# An antibody Fv modelled against a SUKH-1 protein

## The starting interface

The starting design is an antibody Fv set against the helices and a short loop of an SMI1/KNR4 family (SUKH-1) protein from Winogradskyella jejuensis, or possibly one domain of it. All structures here are computed, and every effect on binding is a prediction rather than a measurement.

Target sequence: MTDEGISEKEIMQLEEFFNKGNEFPQVLRELLFLSGKFCNFLDYGIYDSQMEMQIEERKELLTLRGFSISRPHYFVCLASQGLPLFLYLDEGNNPDLYQISNHLTKESHSRNLGDSLKTLINHRIEKCKSGYNPF

Starting design: VH: DVQLQESGPSLVKPSQTLSLTCSVTGDSVSNGAWSWIRKFPGNRLEYMGYVRNTGITVYNPSLKSRISITRDTSKNQYYLDLNSVTTEDTATYYCANLGLDYWGQGTLVTVSA VL: DIVLTQSPATLSVTPGNSVSLSCRASQSVSLLLHWYQQKSHESPRLLIKYAFELQSGIPSRFSGSGSGTDFTLSINSVETEDFGMYFCQQPKSGSSTFGGGTKLEIK

Predicted structure:
Amino acid sequence: MTDEGISEKEIMQLEEFFNKGNEFPQVLRELLFLSGKFCNFLDYGIYDSQMEMQIEERKELLTLRGFSISRPHYFVCLASQGLPLFLYLDEGNNPDLYQISNHLTKESHSRNLGDSLKTLINHRIEKCKSGYNPF
Amino acid sequence: DVQLQESGPSLVKPSQTLSLTCSVTGDSVSNGAWSWIRKFPGNRLEYMGYVRNTGITVYNPSLKSRISITRDTSKNQYYLDLNSVTTEDTATYYCANLGLDYWGQGTLVTVSA
Amino acid sequence: DIVLTQSPATLSVTPGNSVSLSCRASQSVSLLLHWYQQKSHESPRLLIKYAFELQSGIPSRFSGSGSGTDFTLSINSVETEDFGMYFCQQPKSGSSTFGGGTKLEIK
């Protein structure tokens, strides 16, 4: 199945809801424009849209784990076993990736994975070229 | 702490331009996006439009030919101009951030001959 | 345009009783529905975002539920400071619309 992006208007709408109307990091904007509706190497779950994924993941975090992330952030995809990967929207054009921890504390809800968004994308693309299923 | 304050005339004659200023403190108009909303007699609210930090504007289609929202970052203000007003434009006008979690106090503008 | 129909238009309640206010959308808005309170001579105050998310500083007696086309704002044990107007909003900028409001008044 071919990757499918979302429109600039839809990206602007996400920026309005989750980044106070400020533009998203460049790598995130490019990812959404090229692959935001369907992506062969990122798991967007069963959600009908990026907007739905953002709201439902926030709702799940609050209702099931009792926690909200206060800094501007964006859930990029679901990882194995449904733990989301996210980024902060105030870390420049190629932000680092974070993962929600299995064991939340008030001071430690997530960890930095040590890789940027661009690094994840390139790694997943290379795995797909070799015939590996990244899911 | 973000605060917004509307200012401008309380009375405008039909066919003139209604011009309002929103003064912002506690945040920069260069950050995010900034809205105008109005409330008509009878408690009907209407979202009018906004301006983004990039200068991009989005307007309610019903107002698109008459509305202009601009900003002045040096004064930390943004503005509403509504052209060719009629008595139907009599309302309380509010400025607010895009998320509508910070509102000004509102200013009543009456359009009357 | 998405039309939001709020009911009832006026709701009279004795303090201490609980109430539910309805907002119905003409087409699905998923969870994209916000609730506001406006008391006499005040600006609107955001109560709930995304149908469910209670805003900071809003008393826990307020809650929201629903998705799609049917939404409810609930107030458990109404207090005298709760009287006023309540509005729902579908917040897509440029096409954002508000409901006609529900007036909550003392019985």

Numbering is sequential along each chain. Heavy-chain CDR-H1 and CDR-H2 hydrogen-bond to the target's Lys20–Asn22 loop. Heavy-chain Arg52 forms a salt bridge with target Glu15, while heavy-chain Tyr50 and Leu98 meet target Glu16. The light chain covers target Phe17, Met51 and Ile55, and reaches Gln13, Glu16 and Lys59.

## The Phe17 patch and the neighbouring loop

The first candidate carries light-chain Y50F/S93F, and the modelled interaction gets stronger. In CDR-L2, Phe50 keeps the tyrosine's contacts with target Phe17 and Ile55 and adds Phe18. In CDR-L3, Phe93 trades the serine's hydrogen bond to target Glu16 for packing against Glu16 and Phe17. Both changes plausibly suit a nonpolar patch, though their contributions cannot be separated. Both are carried forward.

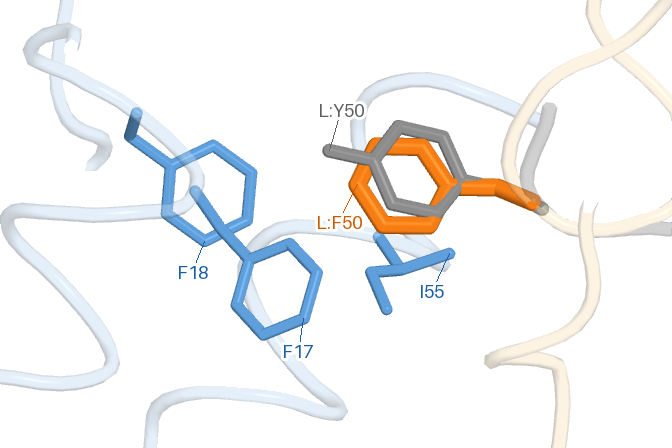
Light-chain Y50F beside target Phe17, Phe18 and Ile55, with the old side chain gray, the new one orange and target residues blue. Only one of the repeated predictions is pictured each time, with dashes for its possible hydrogen bonds; the text goes by what most predictions agree on, which may be fewer bonds.

Heavy-chain G32Q, in CDR-H1, brings a predicted gain. The glycine's backbone hydrogen bond to target Asn22 gives way to glutamine packing against Lys20. Heavy-chain Asn31 now binds Asn22 through a backbone hydrogen bond, and heavy-chain Arg52 adds a hydrogen bond to the target Met12 backbone and packing on Gly21. The benefit may come from the added side chain or from these adjustments. Gln32 joins the best design so far, from which the following candidates are made.

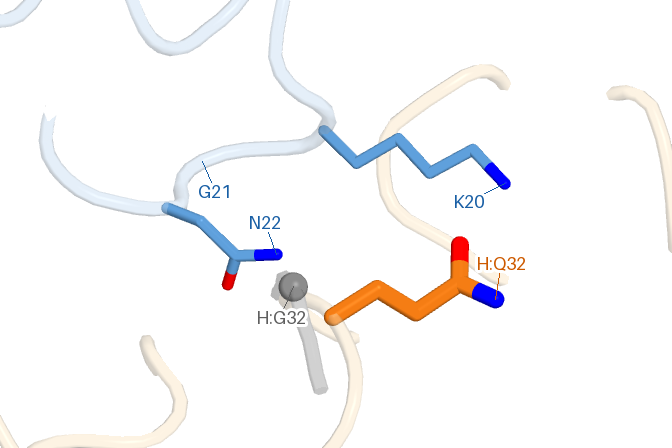
Heavy-chain G32Q beside target Lys20, Gly21 and Asn22.

## The charged residues Glu15, Glu16 and Lys59

Heavy-chain R52K, in CDR-H2, is expected to reduce affinity sharply. Despite lying near the like-charged target Arg29, the arginine pairs with Glu15, and both packs against Met12 and Gly21 and hydrogen-bonds to their backbones. Lysine only grazes these three partners. Positive charge alone thus seems insufficient without the reach and multiple donors of the guanidinium group.

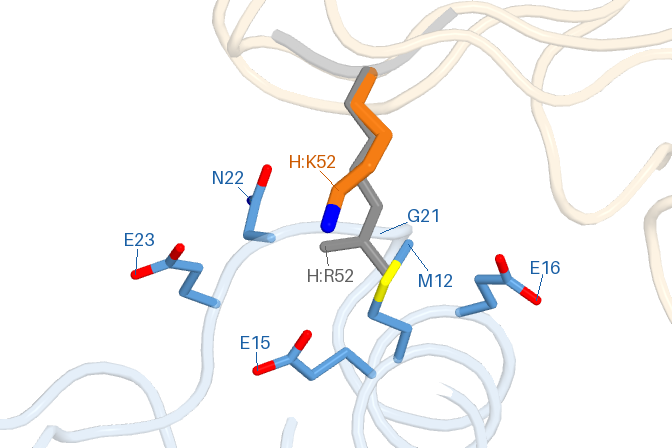
Heavy-chain R52K with target Met12, Glu15, Glu16, Gly21, Asn22 and Glu23.

With heavy-chain Y50R, also in CDR-H2, the modelled interaction gets weaker. Tyrosine packs on target Glu16 and hydrogen-bonds to it, whereas arginine offers a salt bridge. Heavy-chain Arg52 loses its bond to the target Met12 backbone, and light-chain Phe93 leaves target Phe17 and touches Gln13. The ion pair apparently fails to repay the lost ring packing and disturbed neighbours.

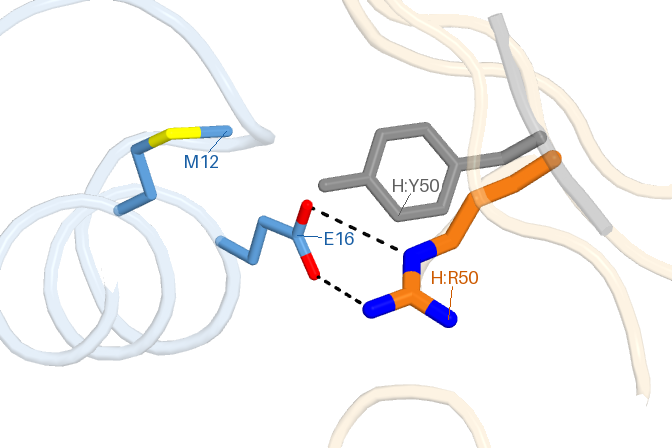
Heavy-chain Y50R beside target Met12 and Glu16.

Light-chain F52D/F93S produces a predicted loss. In CDR-L2, Phe52 lies against target Lys59 and Leu62, and aspartate replaces that packing with a salt bridge to Lys59. The restored Ser93 hydrogen-bonds to target Glu16 but gives up Phe17, and light-chain Leu32 loses contact with target Ile55. Reduced nonpolar contact is a likely cause, although neither substitution can be singled out.

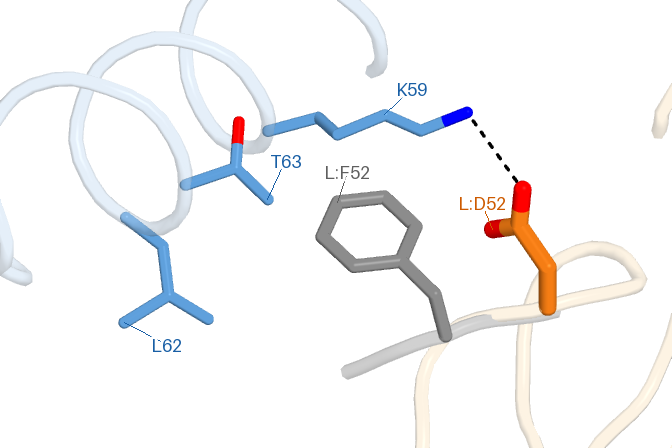
Light-chain F52D beside target Lys59, Leu62 and Thr63.

Combining heavy-chain Y50W with light-chain F93S is predicted to be deleterious. Tryptophan makes little contact with target Glu16, while Ser93 hydrogen-bonds to that residue in place of the phenylalanine's packing. Heavy-chain Arg52 also loses its packing on target Met12 and Gly21 and its bond to the Met12 backbone. The larger ring may fit poorly, but the serine could share the responsibility.

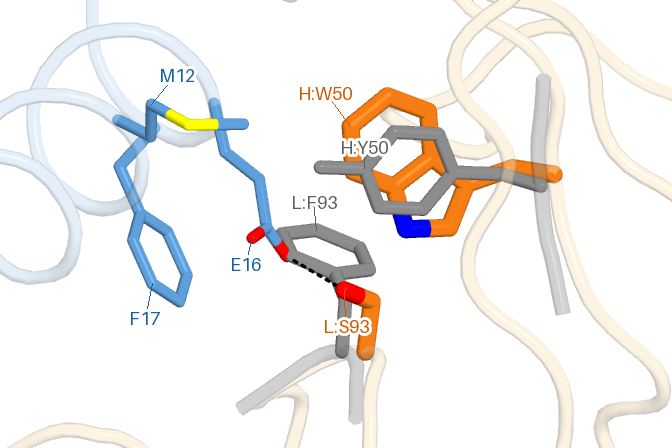
Heavy-chain Y50W and light-chain F93S with target Met12, Glu16 and Phe17.

## The heavy chain between Met12 and Asn22

Heavy-chain Y50F/L98I is predicted to be neutral. Phe50 still packs on target Glu16 without the hydroxyl's hydrogen bond, and heavy-chain Arg52 gains a salt bridge to Glu16. In CDR-H3, Ile98 keeps the leucine's contact with that glutamate and also reaches target Lys20. These exchanges may roughly balance, and the pair is not adopted.

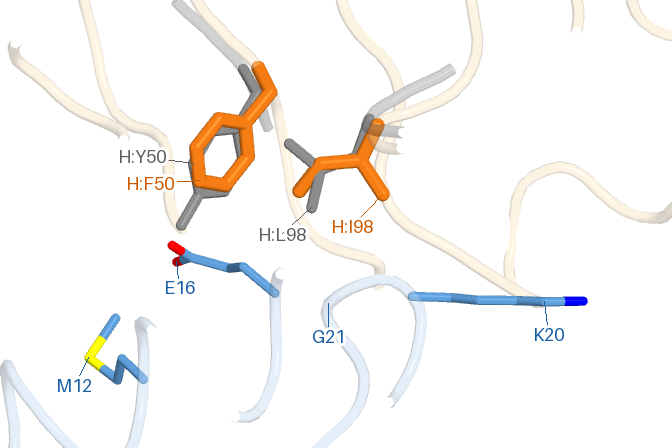
Heavy-chain Y50F/L98I with target Met12, Glu16, Lys20 and Gly21.

A large predicted loss follows heavy-chain R52S. The complex can no longer be modelled in a reliable orientation, so no new contacts can be described. Serine is presumably too short to span target Met12, Glu15 and Gly21 as arginine does.

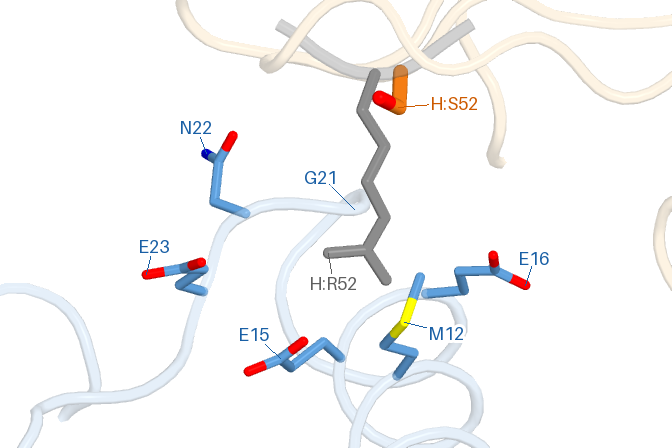
Heavy-chain R52S with target Met12, Glu15, Glu16, Gly21, Asn22 and Glu23.

Heavy-chain L98T is expected to hurt binding. Threonine packs on target Glu16 just as leucine does, so the contacts do not explain the difference. A smaller, more polar side chain may cover the glutamate's aliphatic portion less well.

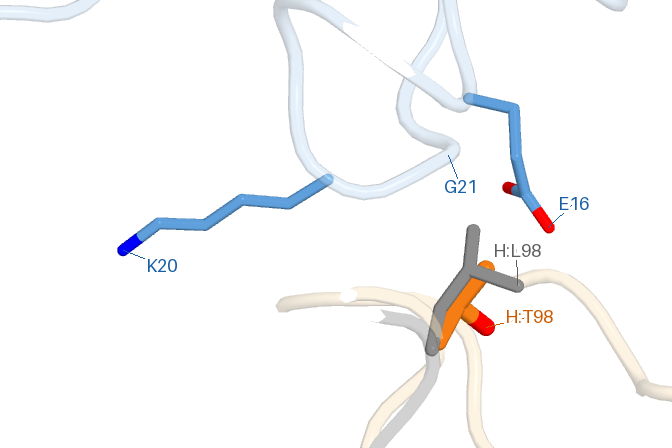
Heavy-chain L98T beside target Glu16, Lys20 and Gly21.

Under heavy-chain R52F, the modelled interaction becomes much weaker. The Fv adopts a different pose, with the phenylalanine against target Leu64, away from the arginine's partners. A ring supplies bulk but neither charge nor hydrogen-bond donors, which suggests that the arginine's polar contacts help fix the orientation.

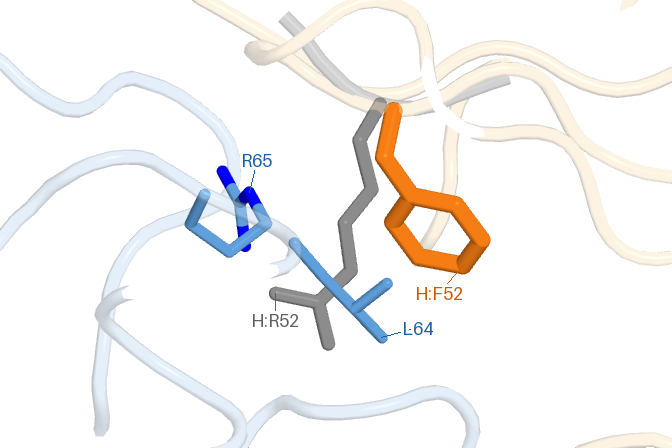
Heavy-chain R52F near target Leu64 and Arg65, with the previous binder superposed on this candidate's pose.

Heavy-chain N53L, in CDR-H2, is predicted to be strongly deleterious. Asparagine hydrogen-bonds to target Asn22, whereas the similarly sized leucine can only rest against it. Light-chain Phe93 also loses contact with target Phe17. The loop's amide probably needs a polar partner here.

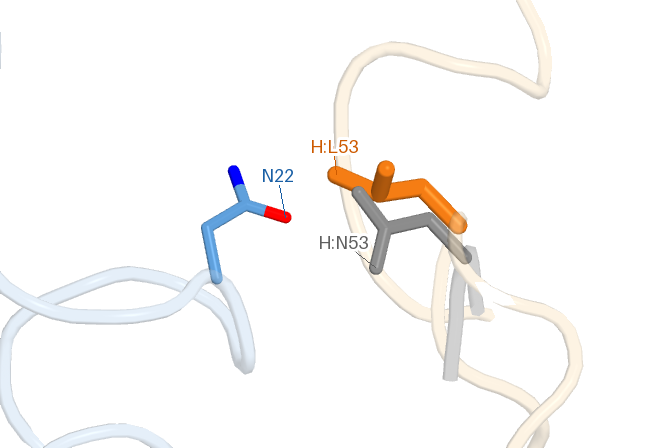
Heavy-chain N53L beside target Asn22.

Heavy-chain Y50F/L98Q is expected to reduce affinity greatly. Both new residues still pack on target Glu16, and heavy-chain Arg52 again forms a salt bridge with it. Light-chain Phe52 gains contact with target Ile55, while light-chain Phe93 loses target Phe17 and touches Lys9. Because this candidate differs from the neutral Y50F/L98I only at position 98, glutamine is implicated. Together with the threonine result, this suggests a preference for nonpolar side chains there.

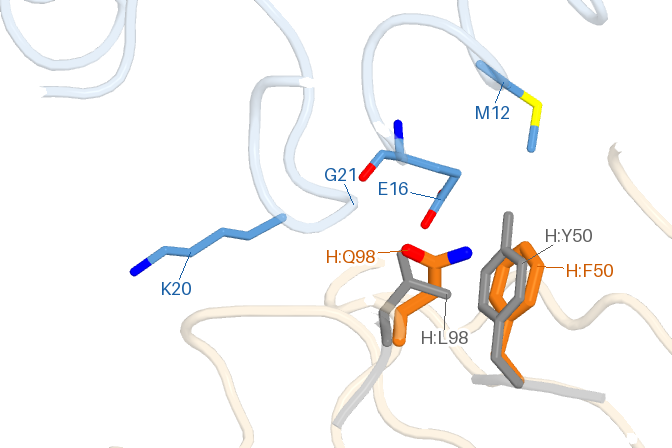
Heavy-chain Y50F/L98Q with target Met12, Glu16, Lys20 and Gly21.

Predicted affinity is essentially unchanged by heavy-chain N31S/Y50F. In CDR-H1, Ser31 preserves the backbone hydrogen bond to target Asn22, which may explain why the swap is tolerated. Phe50 again keeps only the packing on target Glu16, as heavy-chain Arg52 pairs with that glutamate and heavy-chain Ile56 meets target Met12. The tyrosine hydroxyl appears dispensable in this setting, but neither substitution is retained.

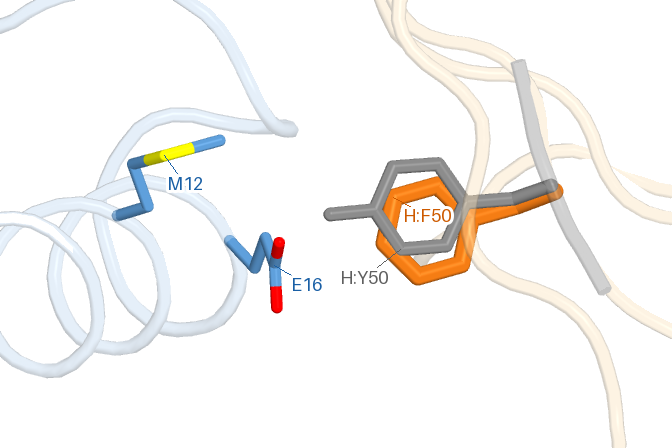
Heavy-chain Y50F beside target Met12 and Glu16.

## CDR-L1 against Met51 and Ile55

Light-chain L32I is expected neither to help nor to hurt. Isoleucine contacts target Phe17, Met51 and Ile55, as leucine does, so this nonpolar site seems to accept either branching pattern. Leu32 stays.

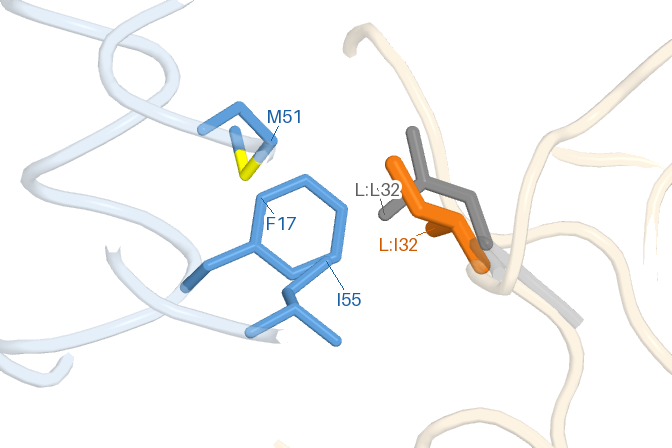
Light-chain L32I beside target Phe17, Met51 and Ile55.

## The complete interface

The best design overall comes from the second candidate and combines light-chain Y50F/S93F with heavy-chain G32Q. It is predicted to bind far more strongly than the starting design, although confidence in the modelled interface is only moderate.

Final design: VH: DVQLQESGPSLVKPSQTLSLTCSVTGDSVSNQAWSWIRKFPGNRLEYMGYVRNTGITVYNPSLKSRISITRDTSKNQYYLDLNSVTTEDTATYYCANLGLDYWGQGTLVTVSA VL: DIVLTQSPATLSVTPGNSVSLSCRASQSVSLLLHWYQQKSHESPRLLIKFAFELQSGIPSRFSGSGSGTDFTLSINSVETEDFGMYFCQQPKFGSSTFGGGTKLEIK

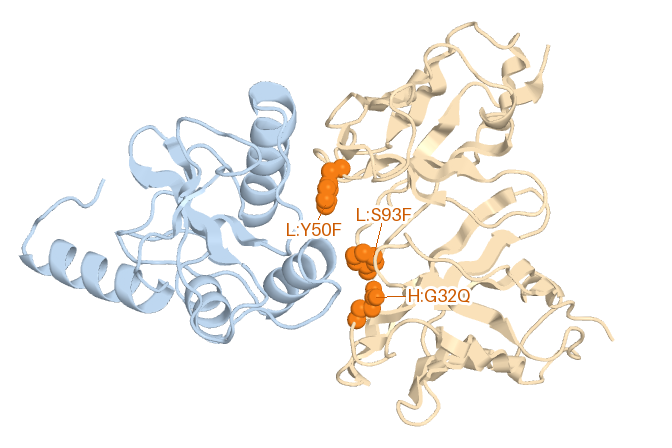
The final complex, with the target pale blue, the binder pale orange and side chains that differ from the start as orange spheres.

## What the target asks of a binder

Around target Met12, Glu15 and the Lys20–Asn22 loop, the predictions favor specific polar contacts. Heavy-chain position 52 needs arginine, with lysine, serine and phenylalanine all causing large predicted losses. Heavy-chain position 53 favors a hydrogen-bonding asparagine over leucine, and position 32 favors glutamine over glycine.

At target Glu16, the models favor packing despite the residue's charge: tyrosine or phenylalanine at heavy-chain position 50, and leucine or isoleucine at heavy-chain position 98. Over target Phe17, Phe18, Met51, Ile55 and Leu62, they favor a nonpolar light-chain surface, with leucine or isoleucine at position 32 and phenylalanines at 50, 52 and 93, although those rings are tested only in combinations.

The predictions argue against polar residues at heavy-chain position 98, against exchanging a well-packed ring for a salt bridge and, less certainly, against tryptophan at heavy-chain position 50.